Substitutions in an antibody against a bacterial peptidase

An arginine stands out at this site, projecting from a helix of the target, a bacterial peptidase or one domain of it. The binder is an antibody Fv, with heavy and light chains each numbered sequentially. All structures and changes in binding here come from computation, not experiment.

Target sequence: MKSFRHKRLERFFATGNKRGIQAKHADRLRLILGRLNAAATPRDLGLPGLDLHELQGTRKGTWAVKVSGNWRIAFSFADKEAEHVDYEDYH

Starting antibody: VH: EVQLVQSGAEVKKPGESLRISCKGSGYGSHKDWIEWVRQMPGKGLEWMGDIYLGSSYKTYSPSFQGHVTISADKSISTAYLQWSSLKASDTAMYYCARLDRKTSRYILYWGQGTLVTVSS VL: DIVMTQTPLSLPVTPGEPASISCKSSQSLFVPLMNMSTLTWYLQKPGQSPQLLIYWGSNRASGVPDRFSGSGSGTDFTLKISRVEAEDVGVYYCQNDFGSPPTFGQGTKLEIK

Predicted complex (target, then binder):
């Protein structure tokens, strides 16, 4: 992955430190981030239960997958690598 | 039922341009991926690339990067495969395919194929 | 690119006998999030478009007879037909659906001898 927009998520991915993320999401986040780190296109996240979709309007070019409830991982792709990875409460 | 309907067979000469189409029927598909697969005469299947209909985000196999253009018109649920200058080696059957994102089970739908013949 | 290698490339069989096709990938196809390997099997009957048989290692597609089964994980996969019937004639392809690009094996032509 090239970059994160969410610093606590980046720390969690790098170290396993759960501070600043929802602890109940930790296992699922690790699996999603592991897949995203290996992905070369958004389609690689097109798996059952993830609800992969591209965001609309000013966020066109950003993709999202479901973590749990209203929580999402948002990302974009450049040079076959995920970037601007973020962790959002999706209202 | 979802069907993928491809444009008809083409007979072309080297150097000519061509665009073939793949239309999804039955319902809107702006969240669907369309894949293109080449099968040369007597040979196996080769993945060429894909396109997300919603945004025309696309990916190419390295073997086809720069040799073909994949595009889409989401308003009519249609994907396109095109060449600016055909070669005899482009003679093949071309299939499109679609992943059904609405089920918990993986289902792949294939078009009927478009035969492209390129000869002097 | 992930290379998919099928053996055998030609498989003559007697009706009623079992058949087995091997597919090996140059890299692991295992996806931890799904706890499955992203290996898919297709059949292309003579003169037809390909059709889905088995997805993600071992899941039969709708309408596929239970004499077809898929097994394996990681890099080594097998498609088995417990009793071959005349309608099973065609070319069988494995495909990695792990990442980009998805790649096909060379195909195995199953024929009645």
């Amino acid at each position: 992955m090239k970059s994160f927009r969410h610093k606590r998520l980046e720390r969690f991915f790098a170290t396993g430190n759960k501070r600043g993320i929802q602890a109940k999401h930790a296992d699922r986040l690790r699996l999603i981030l592991g897949r995203l780190n290996a992905a070369a296109t958004p389609r690689d996240l097109g798996l059952p239960g993830l609800d992969l979709h591209e965001l609309q309007g000013t966020r066109k070019g950003t993709w999202a997958v479901k973590v749990s409830g209203n929580w999402r991982i948002a990302f974009s792709f450049a040079d076959k690598e995920a970037e601007h990875v973020d962790y959002e409460d999706y209202h | 039922e979802v069907q993928l309907v491809q444009s008809g067979a083409e007979v072309k000469k080297p150097g000519e341009s061509l665009r073939i189409s793949c239309k999804g029927s039955g319902y809107g598909s702006h969240k669907d991926w369309i894949e293109w697969v080449r099968q040369m005469p007597g040979k196996g299947l080769e993945w060429m690339g894909d396109i997300y209909l919603g945004s025309s985000y696309k990916t190419y196999s390295p073997s086809f990067q720069g040799h073909v253009t994949i595009s889409a018109d989401k308003s009519i649920s249609t994907a396109y495969l095109q060449w600016s200058s055909l070669k005899a080696s482009d003679t093949a059957m071309y299939y499109c395919a679609r992943l059904d994102r609405k089920t918990s089970r993986y289902i792949l739908y294939w078009g009927q194929g478009t035969l492209v013949t390129v000869s002097s | 690119d992930i290379v998919m290698t099928q053996t055998p490339l030609s498989l003559p069989v007697t009706p009623g006998e079992p058949a087995s096709i091997s597919c090996k990938s140059s890299q692991s196809l295992f996806v931890p999030l799904m706890n499955m390997s992203t290996l898919t099997w297709y059949l292309q009957k003579p003169g037809q478009s390909p059709q889905l048989l088995i997805y993600w290692g071992s899941n039969r597609a709708s309408g596929v007879p239970d004499r077809f089964s898929g097994s394996g994980s990681g890099t080594d996969f097998t498609l088995k037909i417990s009793r071959v019937e005349a309608e099973d004639v065609g070319v069988y392809y494995c495909q990695n659906d792990f990442g980009s690009p998805p790649t096909f094996g060379q195909g195995t032509k199953l024929e009645i001898k």

That arginine is target R43. In the starting model it forms a salt bridge with heavy D50, while heavy W33, Y52 and Y57 gather around target W63. Light L33, M34 and W56 cover a hydrophobic patch of target L31, I32, L47, P48 and L50. Each trial is compared with the parent sequence, the best design up to that point.

Q: In trial 1, what does light S100->E do in CDR-L3?

A: The calculation strongly disfavors it. The serine grazes target D44, and with glutamate the complex cannot be modelled reliably. A longer, negative side chain beside an aspartate plausibly brings crowding and repulsion.

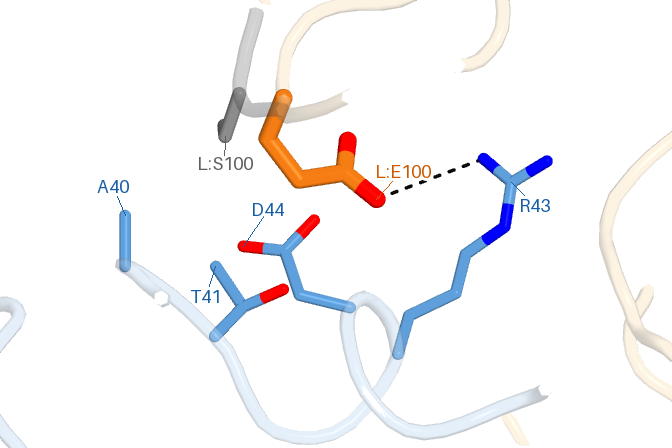
Light S100->E near target T41, R43 and D44, with the old side chain gray, the new one orange and target residues blue. In every panel, a dashed line is a polar contact in that particular model; some don't hold up in repeat predictions, and the text doesn't count them.

Q: How does heavy W33->R + D50->W, in CDR-H1 and CDR-H2, fare in trial 2?

A: This pair is heavily disfavored. Heavy W33 rests against target R43 and W63, and heavy D50 pairs with R43; the variant yields no dependable binding arrangement. Removing an acid and adding a positive charge near R43 looks unsuitable, though neither substitution is tested alone.

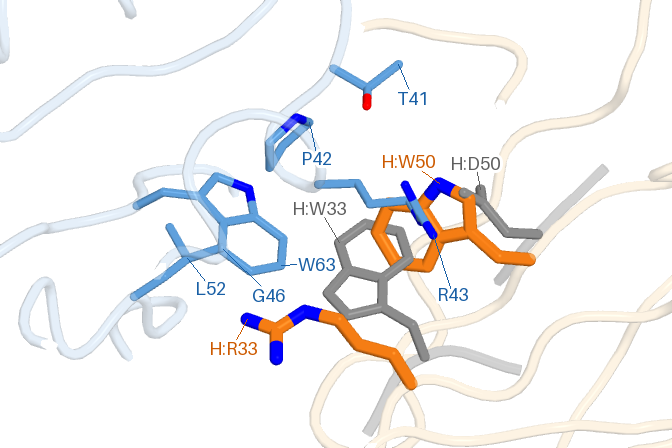
Heavy W33->R + D50->W with target P42, R43 and W63.

Q: What comes of light F98->I, in CDR-L3, in trial 3?

A: The calculation is indifferent. Phenylalanine brushes target R35, and isoleucine brushes R35 and D44. The antibody shifts, bringing heavy L99 and S104 to target R43 and heavy T103 to P48, for no net gain. The parent sequence stays.

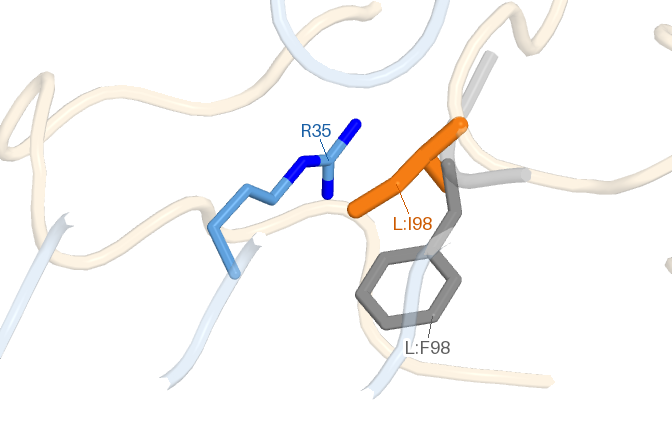
Light F98->I beside target R35.

Q: Trial 4 tries light L33->T in CDR-L1. What is the result?

A: It is disfavored. Leucine nestles among target L31, I32, L47 and L50, whereas threonine reaches only L31, probably being too short and polar for this patch. The antibody also moves: light M34 leaves target L47, heavy W33 leaves R43, and heavy R105 gains a backbone hydrogen bond to G46 but nears the like charge of R43.

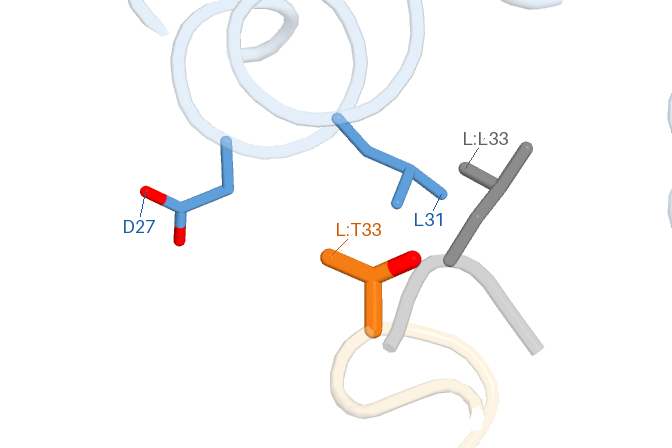
Light L33->T with target D27 and L31, the old binder laid onto the new pose.

Q: What happens with heavy G54->D + K102->N, in CDR-H2 and CDR-H3, in trial 5?

A: The calculation favors the pair, and both enter the parent sequence. Neither old residue has a steady target contact. Heavy D54 now hydrogen-bonds to target Q56, and heavy N102 lightly meets D51 and L52. Short polar side chains seem to suit this target loop, but the credit cannot be divided.

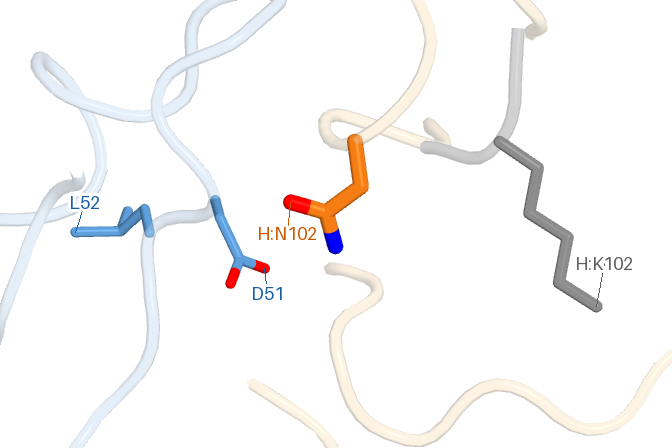
Heavy K102->N near target D51 and L52, the old binder laid onto the new pose.

Q: And light P102->I, in CDR-L3, in trial 6?

A: This is favored and carried forward. Proline and isoleucine both only skim target R43, so the local contact explains little. Elsewhere heavy N102 gains a hydrogen bond to the backbone of target L52, suggesting a subtle resettling of the interface.

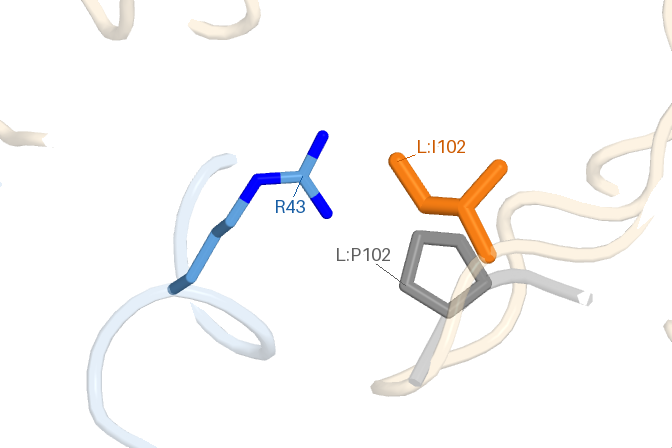
Light P102->I next to target R43.

Q: What is the effect of light P32->E, in CDR-L1, in trial 7?

A: It is neither favored nor disfavored, and is not kept. Proline has a glancing contact with target L31; glutamate lies more fully against it and forms a salt bridge with R30. The cost of stripping water from the charges, or of losing proline's rigidity, may cancel the benefit.

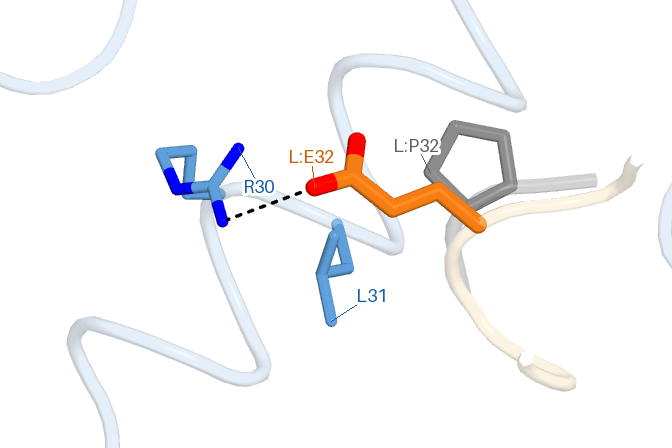
Light P32->E with target R30 and L31.

Q: Trial 8 combines light L33->I + D97->E, in CDR-L1 and CDR-L3. How does it compare?

A: The combination is disfavored by the calculation. Isoleucine keeps the leucine's current contacts with target L31, I32 and L50. Light D97, however, has a salt bridge to target R43 in the parent sequence, and the longer glutamate finds no steady partner. Heavy N102 also loses its hydrogen bond. These losses may matter, but so may isoleucine's different branching.

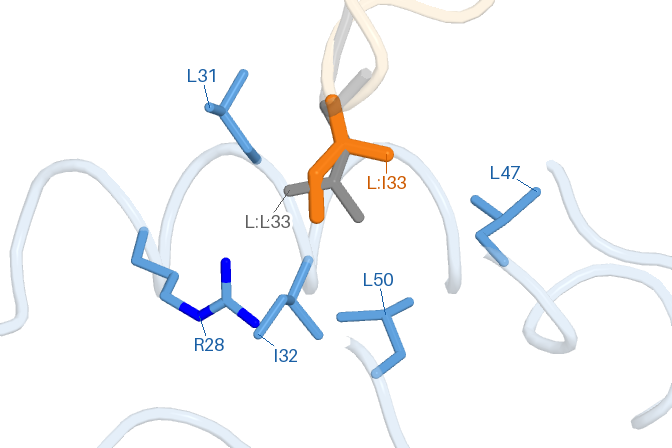
Light L33->I among target L31, I32, L47 and L50.

Q: Where does heavy D54->Q, in CDR-H2, come out in trial 9?

A: It comes out level with the parent sequence, which is retained. The hydrogen bond to target Q56 fades to a faint contact, and heavy N102 loses its bond to L52. Meanwhile heavy T103 meets target P48, and heavy S104 meets G46 and makes a backbone hydrogen bond with R43. The Q56 bond appears replaceable.

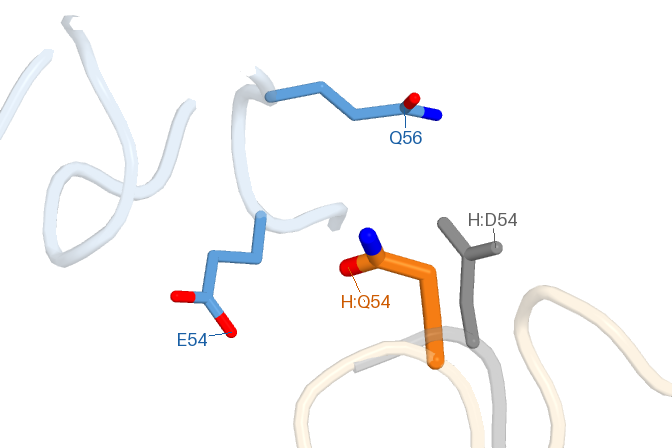
Heavy D54->Q near target E54 and Q56.

Q: What does trial 10 find for heavy K31->H + Y52->W, in CDR-H1 and CDR-H2?

A: The calculation disfavors them. Lysine lies along target H53, which histidine hardly reaches. Tryptophan keeps the tyrosine's contacts with target E54 and W63 and adds L52 and H53. A broader footprint need not be a better fit: either the bulkier ring or the lost lysine contact could be responsible.

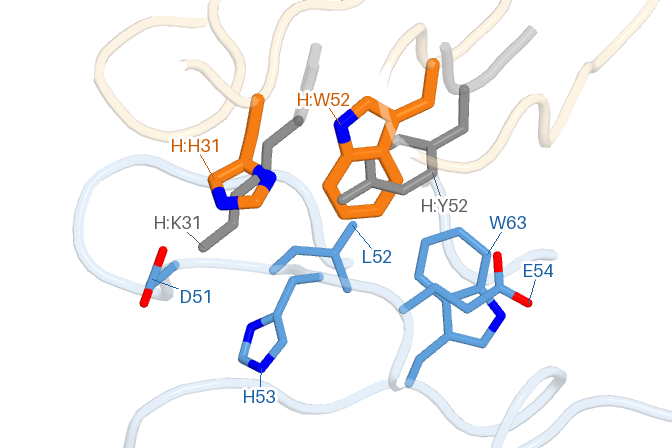
Heavy K31->H + Y52->W with target L52, H53, E54 and W63.

Q: In trial 11, how is heavy R105->L, in CDR-H3, judged?

A: It is disfavored. Leucine sits snugly against target L47, which arginine only grazes; light L33 also reaches L47, and heavy T59 and light S100 reach T41. But heavy K31 parts from target H53, heavy N102 loses its bond to L52, and light D97 loses its salt bridge to R43. The losses apparently outweigh the gains.

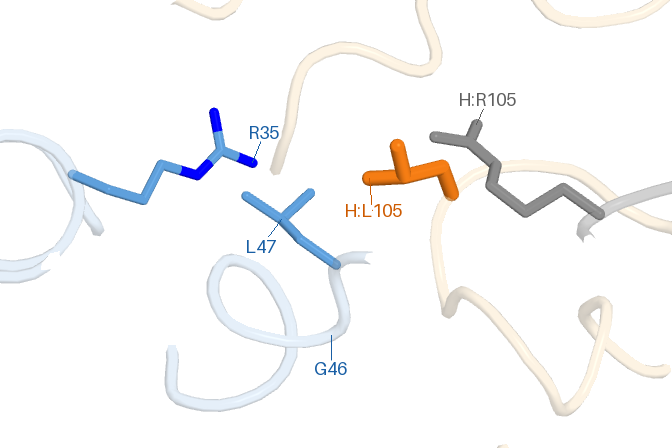
Heavy R105->L near target R35, G46 and L47, the old binder laid onto the new pose.

Q: What does heavy S55->R do in CDR-H2 in trial 12?

A: The calculation disfavors it sharply. Serine hydrogen-bonds to target E54, and although arginine might be expected to pair with that acid, no credible complex emerges. The long side chain may lack room.

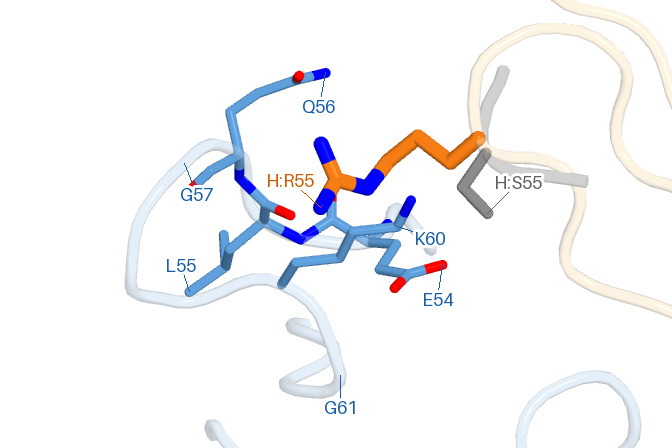
Heavy S55->R near target E54, Q56 and K60, the variant laid onto the earlier design's pose.

Q: What about heavy S55->D in trial 13?

A: This too is strongly disfavored, again without a trustworthy model. Aspartate cannot normally donate the hydrogen bond that serine offers target E54, and would face a like charge. Since both charges fare badly, the position probably needs a small, neutral donor.

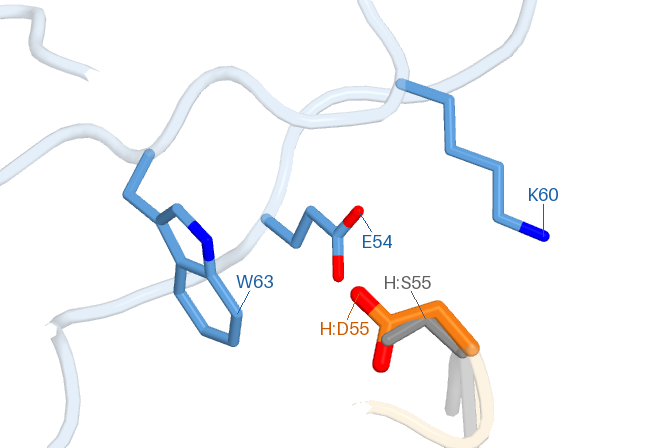
Heavy S55->D near target E54, K60 and W63, the variant laid onto the earlier design's pose.

Q: Trial 14 makes light G99->R in CDR-L3. What follows?

A: Arginine is favored by the calculation and joins the parent sequence. Glycine scarcely reaches target D44, while arginine stretches across A39, A40 and D44, and light S100 gains a hydrogen bond to T41. The long side chain likely covers unused surface. Its charge may suit D44, though no salt bridge is modelled.

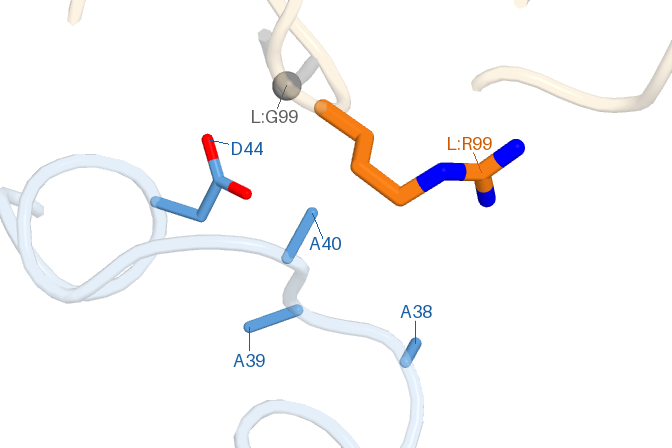
Light G99->R against target A39, A40 and D44.

Q: How does heavy R101->S + light D97->T, in CDR-H3 and CDR-L3, fare in trial 15?

A: The calculation shows no preference, and neither is kept. Serine maintains the arginine's contact with target G46. Threonine gives up the salt bridge to target R43 for a slight touch on R35. That bridge is thus dispensable in this pairing, which cautions against blaming it alone for trials 8 and 11.

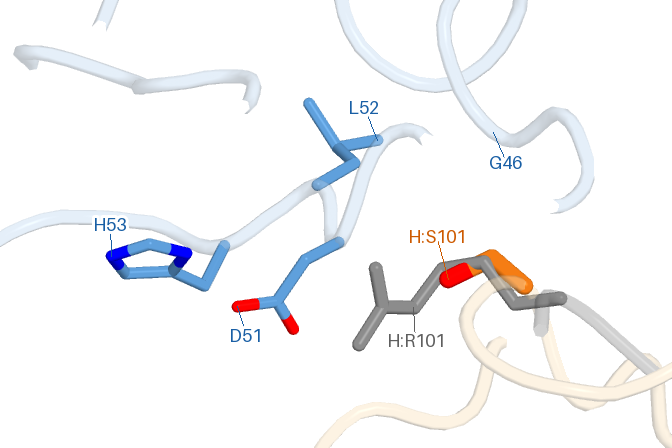
Heavy R101->S near target G46, D51, L52 and H53.

Q: Trial 16 applies light P32->E to the current parent sequence. What is the outcome?

A: Once more it is neither favored nor disfavored, and proline stays. Glutamate again bridges to target R30 and firms up the contact with L31, without a predicted advantage.

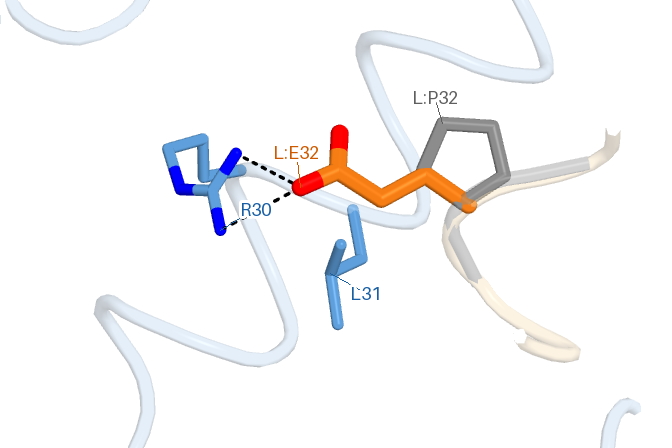
Light P32->E beside target R30 and L31.

The best design carries heavy G54->D + K102->N and light G99->R + P102->I. The calculation strongly favors it over the start and models its interface with confidence.

Final antibody: VH: EVQLVQSGAEVKKPGESLRISCKGSGYGSHKDWIEWVRQMPGKGLEWMGDIYLDSSYKTYSPSFQGHVTISADKSISTAYLQWSSLKASDTAMYYCARLDRNTSRYILYWGQGTLVTVSS VL: DIVMTQTPLSLPVTPGEPASISCKSSQSLFVPLMNMSTLTWYLQKPGQSPQLLIYWGSNRASGVPDRFSGSGSGTDFTLKISRVEAEDVGVYYCQNDFRSPITFGQGTKLEIK

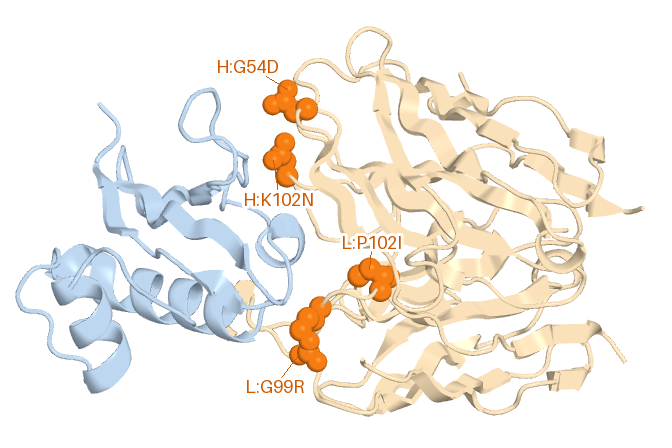
The whole final complex, target pale blue and binder pale orange, with side chains that differ from the start as orange spheres.

The predictions favor a binder that surrounds target R43 with acids and nonpolar surface. Heavy E35, heavy D50 and light D97 supply the acids, though the last seems negotiable, while heavy W33 and light I102 lie against the arginine. Target W63 takes the aromatic rings of heavy W33, Y52 and Y57. The patch from target L31 to L50 calls for hydrophobic side chains, with leucine at light 33 supported by light M34 and W56. Target E54 suits serine at heavy 55, and the surface around A39, A40 and D44 suits arginine at light 99 beside serine at light 100. Heavy D54 and N102 are favored together, although their hydrogen bonds are not evident in the final model.

The predictions argue against either charge at heavy 55, glutamate at light 100, threonine at light 33, leucine at heavy 105, and replacing heavy W33 and D50 or heavy K31 and Y52 with the pairs tried. An added salt bridge or a wider contact is not in itself a predicted gain.